Researcher: An arginine on a loop of the target, a DUF4279 domain-containing protein from Pseudomonadota, touches both chains of our starting antibody Fv. Numbering runs sequentially along each chain, not by an antibody scheme.

The target sequence is: MITTVNQDDCLDYFVVVHGIDPQTYERMAVHFECRRGGVRPTDQSRFISIPVTVGTLGSTLAWVKTELNGRHYELHLIVSVATNLSWGEVLIPAQIALLAGQAEAAIKIVFQLKRT

The starting Fv is: VH: QVQLQQSDAELVKPGASVKISCKASGYTATYRVIHWVKQKPEQGLEWIGYIGQKSGKTKYNEKFKGKATLTADKSSSTAYMQLNSLTSEDSAVYFCKMGPDHYWGQGTTLTVSS VL: DIVMTQSQKFMSTSLGNRVSVTCKASQNVNDFLAWFQQKPGQSPKTLIYSASYRHSGVPDRFTGSGSGTDFTLTINNVQSEDLAEYFCQQDYSEPDTFGGGTKLEIK

A model of the two together, with the target as the first chain:
Amino acid sequence: MITTVNQDDCLDYFVVVHGIDPQTYERMAVHFECRRGGVRPTDQSRFISIPVTVGTLGSTLAWVKTELNGRHYELHLIVSVATNLSWGEVLIPAQIALLAGQAEAAIKIVFQLKRT
Amino acid sequence: QVQLQQSDAELVKPGASVKISCKASGYTATYRVIHWVKQKPEQGLEWIGYIGQKSGKTKYNEKFKGKATLTADKSSSTAYMQLNSLTSEDSAVYFCKMGPDHYWGQGTTLTVSS
Amino acid sequence: DIVMTQSQKFMSTSLGNRVSVTCKASQNVNDFLAWFQQKPGQSPKTLIYSASYRHSGVPDRFTGSGSGTDFTLTINNVQSEDLAEYFCQQDYSEPDTFGGGTKLEIK
């Protein structure tokens, strides 16, 4: 699945959905038990962050695409890497890239320094 | 519209256990994530963990593993935090907070007195 | 753990002034940053979440800005009811962590 070069690295995965209406936001907050989200003041559109694992990613993306069928939204798969190195690699298997592509999800990789 | 009502203040002896409740009301509140936060007098805020009220899934700050146990009762829309083996360091105000929109409960004061 | 630093513990201002409360994260938290107001003896009240989005019912004189590691809560036209302590919180990476707080006093 998604991996890093350094075995001590910490990986977290999120699906972030932007540009959703309040009713969809509420359904997602309940369905996925989301802990993070927000509202854009200018148009009252919302975004929500859905925690995922490599095992739940496919079903999460499929659910979101079905729920938002025919609506405008922006979808990101965030791969967050906490590392104690000044560099790193992330391997994204073809199956994960295919799932993201089918859901029209951009993949965003975020590196952080792991501090002790 | 969303409201979190916490149980009353507690005065307990060292070594005892206590169970603090947080009852959620409002649209879909019973299926939201509930976080717990500790605030000691004259100290900052510490995140204890959360529970998904639908799934019962929990996550804990490592500092509170073994100290705190989070549960939820879907039928009463109530989340609970049990604190074990109480010491004076556990004397604090404890808040529940509903995600993702950060609605706060009114707080429950715990006093552990020898 | 991500350390949230509010470098000023205490700030003083006058009615009608503009004041800025700062918060620095030890690591990138994107925009997963909230600001809370707490008055003595009360529970925290959410002002801002996701760095810049006002919570329901919060006056527009409160604004949040920043992303990544450096964040600012700006209070325009300070009112007497703004006498409070202000905390930042990140919820990007577990454990969630809070800043140490900034107490705002009005001369």
């Amino acid at each position: 699945m998604i991996t890093t070069v350094n075995q001590d690295d910490c990986l977290d995965y999120f699906v972030v959905v932007h540009g959703i209406d309040p009713q969809t936001y509420e359904r997602m907050a309940v369905h996925f038990e989301c802990r993070r989200g927000g509202v854009r003041p200018t148009d009252q559109s919302r975004f929500i962050s859905i925690p995922v694992t490599v095992g739940t990613l496919g079903s999460t993306l499929a659910w979101v695409k079905t729920e938002l069928n025919g609506r405008h939204y922006e979808l990101h798969l965030i791969v967050s890497v906490a590392t104690n190195l000044s560099w790193g690699e992330v391997l994204i298997p073809a199956q994960i890239a295919l799932l993201a592509g089918q859901a029209e999800a951009a993949i965003k990789i975020v590196f952080q320094l792991k501090r002790t | 519209q969303v409201q979190l009502q916490q149980s009353d203040a507690e005065l307990v002896k060292p070594g005892a256990s206590v169970k603090i409740s947080c009852k959620a009301s409002g649209y879909t509140a019973t299926y939201r994530v509930i976080h717990w936060v500790k605030q000691k007098p004259e100290q900052g805020l510490e995140w204890i963990g959360y529970i998904g009220q639908k799934s019962g899934k929990t996550k804990y700050n490592e500092k509170f593993k073994g100290k705190a146990t989070l549960t939820a009762d879907k039928s009463s829309s109530t989340a609970y935090m049990q604190l074990n083996s109480l010491t004076s360091e556990d004397s604090a105000v404890y808040f529940c907070k509903m995600g993702p929109d950060h609605y706060w409960g009114q707080g429950t004061t715990l006093t552990v007195s020898s | 753990d991500i350390v949230m630093t509010q470098s000023q513990k205490f700030m003083s201002t006058s009615l009608g002034n503009r004041v800025s409360v700062t918060c620095k994260a030890s690591q990138n938290v994107n925009d997963f940053l909230a600001w809370f107001q707490q008055k003595p003896g009360q529970s925290p009240k959410t002002l801002i979440y996701s760095a810049s989005y006002r919570h329901s019912g919060v006056p527009d004189r409160f604004t949040g800005s920043g992303s990544g590691t450096d964040f600012t809560l700006t209070i325009n036209n300070v009112q007497s009811e703004d006498l409070a302590e202000y905390f930042c919180q990140q919820d990007y990476s577990e454990p969630d962590t809070f800043g140490g707080g900034t107490k705002l006093e009005i001369k």

Modeller: That arginine is target R35. All the structures and binding outcomes we discuss come from computation, not experiment.

Researcher: What happens with VH K54R in CDR-H2 together with VL N28I in CDR-L1?

Modeller: Predicted binding is improved, and both mutations carry forward. VH K54 contacts target E33, whereas the arginine hydrogen-bonds to the backbone of target V30 and H31. Its guanidinium plausibly suits the carbonyls at this helix end. VL N28 only grazes the target, and the isoleucine makes no lasting contact. This step cannot separate their contributions.

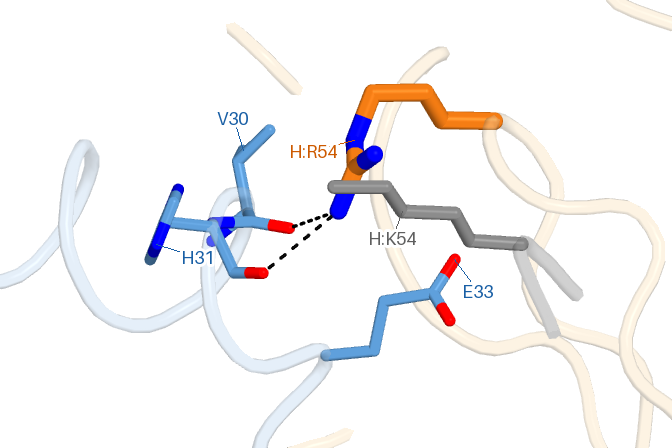
VH K54R beside target V30, H31 and E33, with the old side chain gray, the new one orange and target residues blue. These views use one predicted model apiece and draw its polar contacts as dashes; the description keeps to bonds found in a majority of the models.

Researcher: And VH Y31W, in CDR-H1?

Modeller: Predicted binding is sharply reduced against the best design so far, so tyrosine stays. It rests on target V30, while the tryptophan variant has no reliable docking arrangement. The larger ring may not fit against the helix.

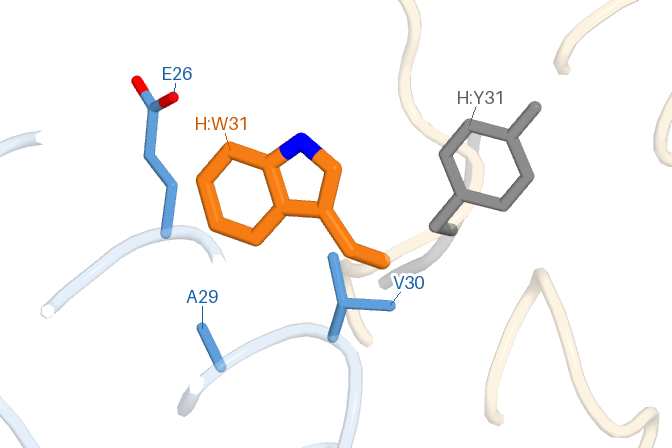
VH Y31W near target E26, A29 and V30.

Researcher: What about VL I28N, restoring the original residue?

Modeller: That greatly reduces predicted binding, and the complex can no longer be placed confidently. Isoleucine is kept. It appears to matter in this background, although it has no stable target contact to explain why.

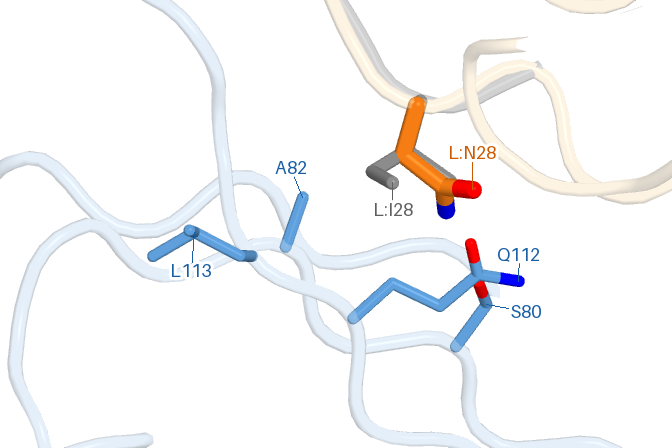
VL I28N overlaid on the earlier pose, near target S80, A82, Q112 and L113.

Researcher: How does VH G99L in CDR-H3 fare?

Modeller: It improves predicted binding and joins the best design so far. Glycine just brushes target C34; leucine lies against target R35. Elsewhere, VL Y49 gains a hydrogen bond to the backbone of target V39, while VH D101 loses one to target Y25. Having a side chain here may fill a gap or steady the loop.

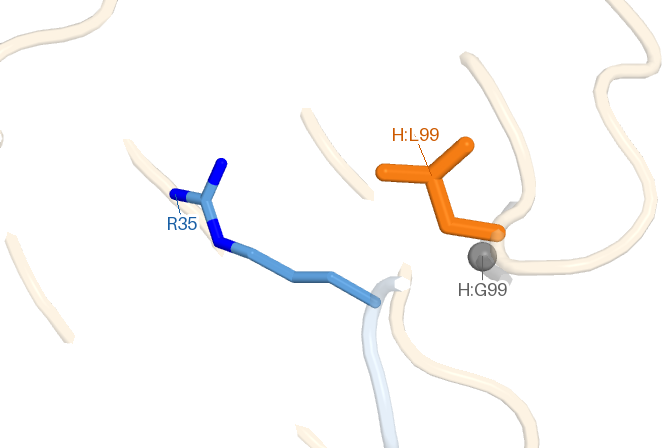
VH G99L beside target R35.

Researcher: What does VL F32E do in CDR-L1?

Modeller: Predicted binding is much reduced, with no dependable bound structure, so the mutation is dropped. Phenylalanine sits against target F14 and R36. Glutamate could in principle pair with the arginine, but charge apparently cannot replace the ring's packing.

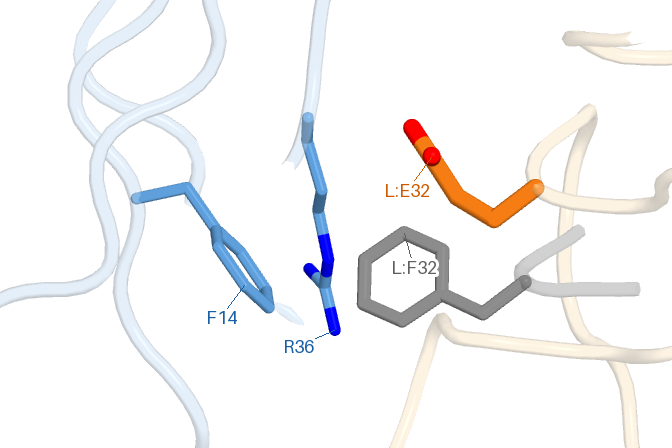
VL F32E with target F14 and R36.

Researcher: And VL D96L, in CDR-L3?

Modeller: Predicted binding is essentially unchanged, so aspartate remains. Its salt bridge to target R35 gives way to leucine packing, and the backbones of VL D91 and Y92 gain hydrogen bonds to that arginine. These may offset the lost charge pair.

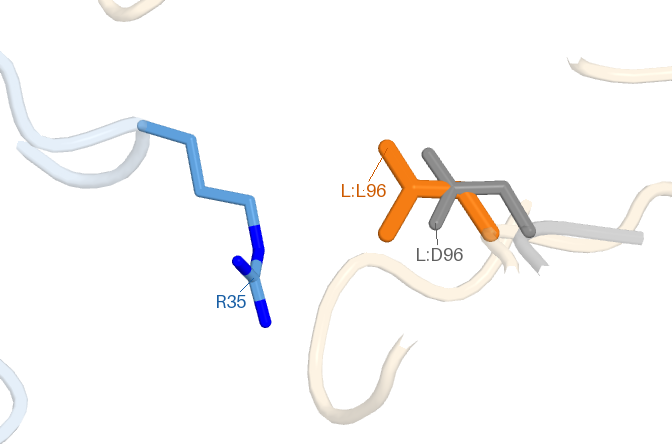
VL D96L beside target R35.

Researcher: What comes of VH R32Y/R54Y, across CDR-H1 and CDR-H2?

Modeller: A large reduction in predicted binding, so both arginines stay. VH R32 forms a salt bridge with target E26, and VH R54 engages target V30, H31 and E33. The variant finds no convincing placement. Removing positive charge beside these glutamates is a plausible cause, but neither mutation can be blamed individually.

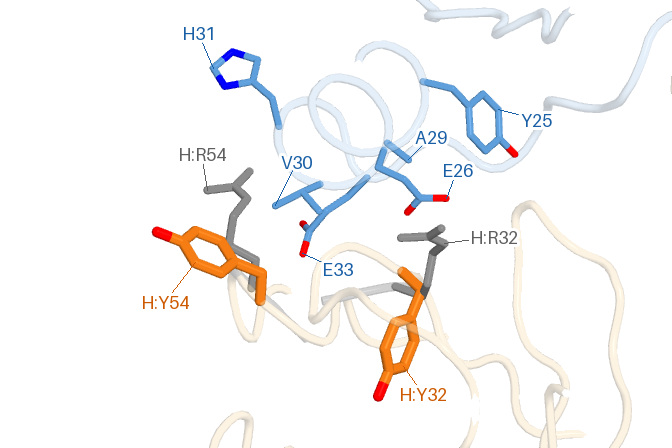
VH R32Y/R54Y overlaid on the earlier pose, with target Y25, E26, A29, V30, H31 and E33.

Researcher: How about VL F32L?

Modeller: Predicted binding is strongly reduced, and the bound arrangement becomes uncertain. Phenylalanine stays. Since leucine is also nonpolar, target F14 and R36 probably favor a broad aromatic face over hydrophobicity alone.

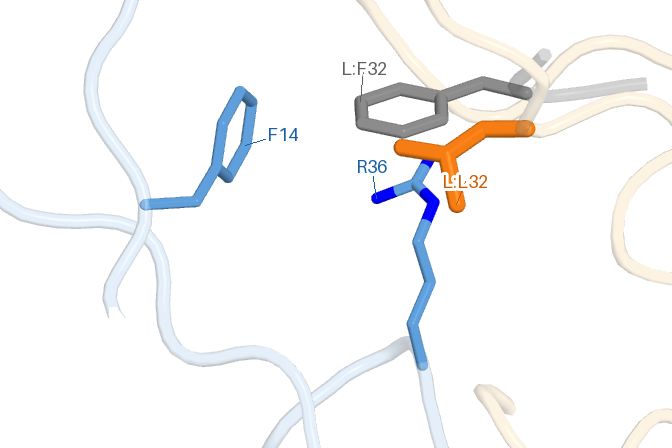
VL F32L overlaid on the earlier pose, with target F14 and R36.

Researcher: And VH H35Y/D101L, in CDR-H1 and CDR-H3?

Modeller: The pair greatly reduces predicted binding and is discarded. VH H35 only skims target R35, as VH D101 does target Y25, and the variant yields no trustworthy complex. Such light contacts do not explain the loss or show which mutation causes it.

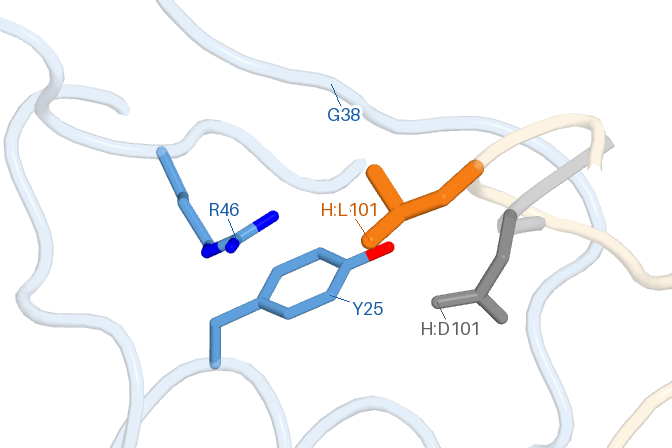
VH D101L near target Y25, G38 and R46.

Researcher: What about VH H102D in CDR-H3 with VL N30F in CDR-L1?

Modeller: This step improves predicted binding, and both are retained. VL N30 hydrogen-bonds to target S80 and Q112. Phenylalanine instead spreads over a strand surface formed by target C10, L11, D12, S80, V81, A82 and Q112. VH position 102 makes no persistent contact either way, though neighboring VH D101 regains its hydrogen bond to target Y25. The ring's packing is an attractive explanation, but either mutation could contribute.

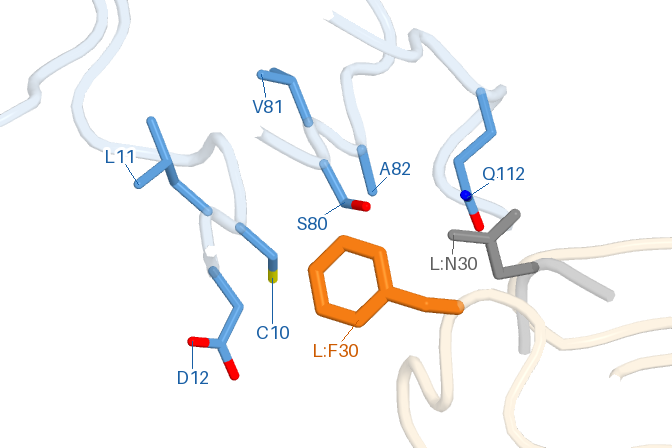
VL N30F with target C10, L11, D12, S80, V81, A82 and Q112.

Researcher: How does VL S93T in CDR-L3 compare?

Modeller: It leaves predicted binding about the same and is not adopted. Neither serine nor threonine holds a contact with the target, which may be why the added methyl matters little.

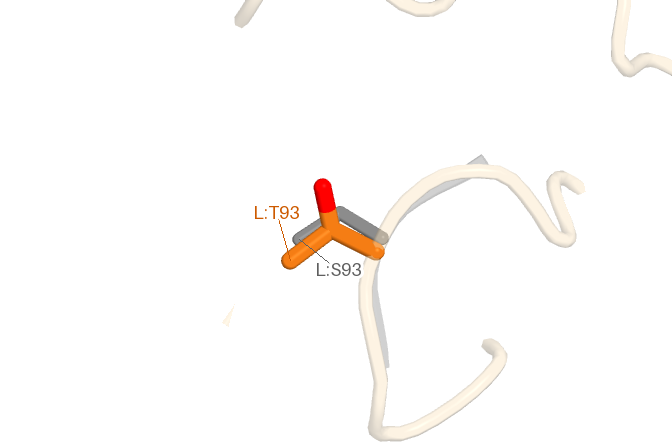
VL S93T, with no target residue close enough to draw.

Researcher: And VH L99A?

Modeller: Predicted binding is effectively unchanged, and leucine remains. Alanine still touches target R35, suggesting that the earlier gain over glycine does not require leucine's bulk.

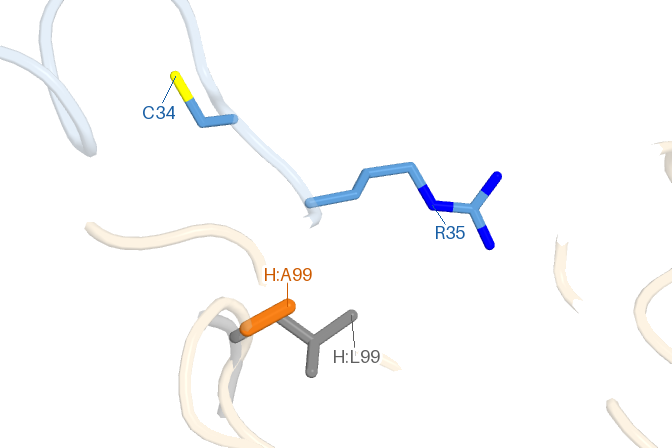
VH L99A beside target C34 and R35.

Researcher: What follows from VL P95D, in CDR-L3?

Modeller: Improved predicted binding, making this the best design so far. Neither residue steadily contacts the target. Elsewhere, VH T30 gains a hydrogen bond to target E26, VL D91 trades its salt bridge with target R36 for packing, and VL D96 loses its salt bridge to target R35. Replacing proline may let the loop settle differently, but the contacts give no clear explanation.

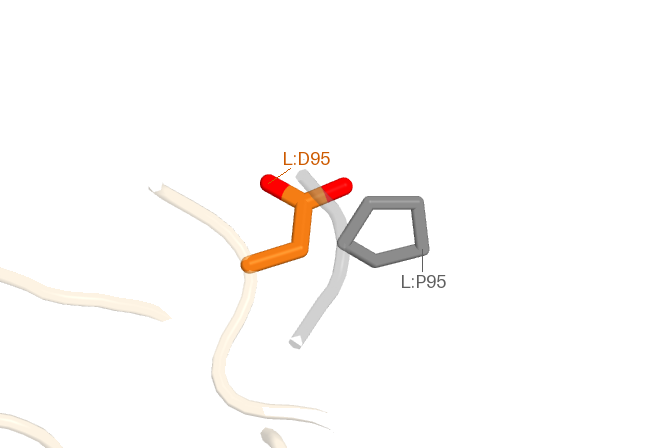
VL P95D, with no target residue near enough to show.

Researcher: What does VL F30V do?

Modeller: It reduces predicted binding, so phenylalanine is kept. Valine touches target V110 instead of the broad patch under the ring. Nearby contacts shift too: VL I28 moves from target C10 to Q112, and VL D31 gains a salt bridge to target R36. Valine is probably too small to cover this surface.

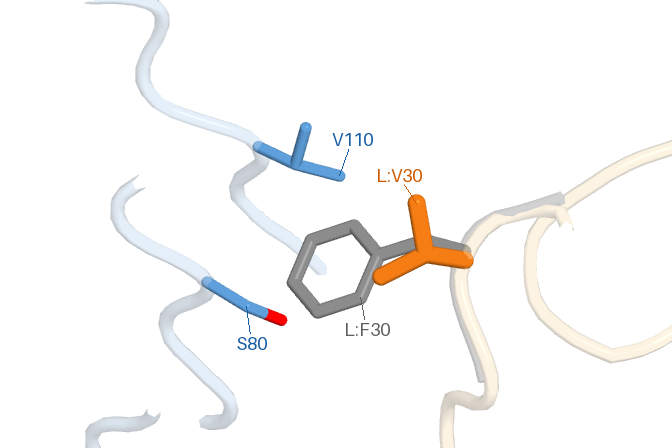
VL F30V near target S80 and V110, with the old binder overlaid on the new pose.

Researcher: And VH L99I with VL Y92N, in CDR-H3 and CDR-L3?

Modeller: Predicted binding is heavily reduced, and neither is kept. Isoleucine lies against target R35 as leucine does. VL Y92 packs against and hydrogen-bonds to target D12, whereas the asparagine makes a backbone hydrogen bond to target R35. Losing the tyrosine contacts may be costly, though isoleucine's branching could also disturb its loop.

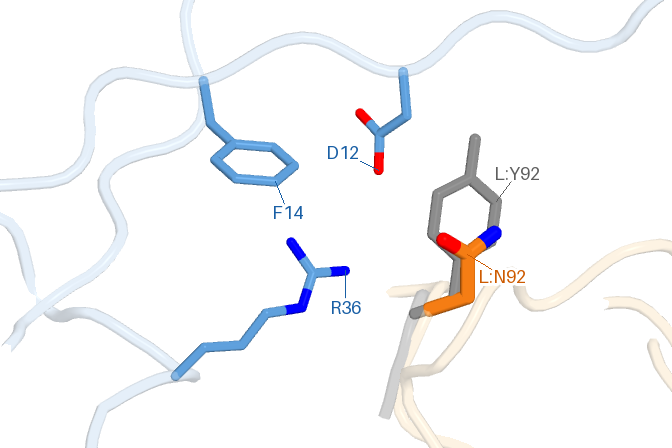
VL Y92N with target D12, F14 and R36.

Researcher: Which design is best overall?

Modeller: The one carrying VH K54R/G99L/H102D and VL N28I/N30F/P95D. Its predicted binding is greatly improved over the start, and its interface is modelled with confidence.

Its sequence is: VH: QVQLQQSDAELVKPGASVKISCKASGYTATYRVIHWVKQKPEQGLEWIGYIGQRSGKTKYNEKFKGKATLTADKSSSTAYMQLNSLTSEDSAVYFCKMLPDDYWGQGTTLTVSS VL: DIVMTQSQKFMSTSLGNRVSVTCKASQIVFDFLAWFQQKPGQSPKTLIYSASYRHSGVPDRFTGSGSGTDFTLTINNVQSEDLAEYFCQQDYSEDDTFGGGTKLEIK

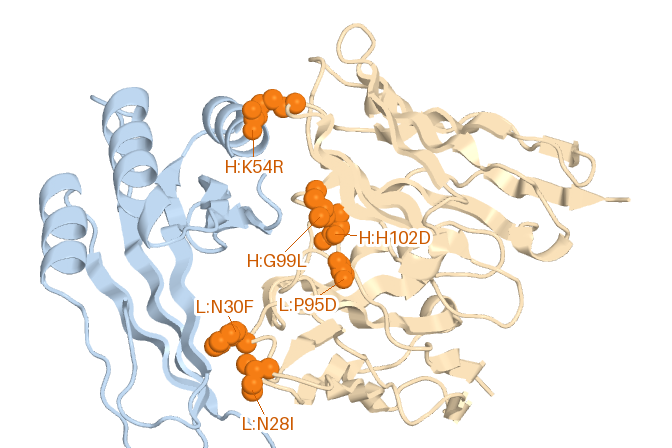
The whole final complex, with the target pale blue, the binder pale orange and side chains that differ from the start as orange spheres.

Researcher: So what does this target want from a binder?

Modeller: The predictions favor aromatic rings on its strands: VL F30 over the patch around target C10 and A82, VL F32 against target F14 and R36, and, less certainly, VL Y92 on target D12. Along the helix, they favor VH Y31 on target V30, and probably arginines at VH 32 and 54, facing target E26 and the helix end. At VH 99, leucine or alanine serves against target R35, while a salt bridge from VL 96 appears dispensable. VL I28, which ends up against target C10, A82 and K114, is also favored, as is VL D95, apparently indirectly.

They argue against glutamate or leucine at VL 32, valine at VL 30, asparagine at VL 28 and tryptophan at VH 31. They also disfavor VH R32Y/R54Y, VH H35Y/D101L, and VH L99I with VL Y92N, each judged only as a pair.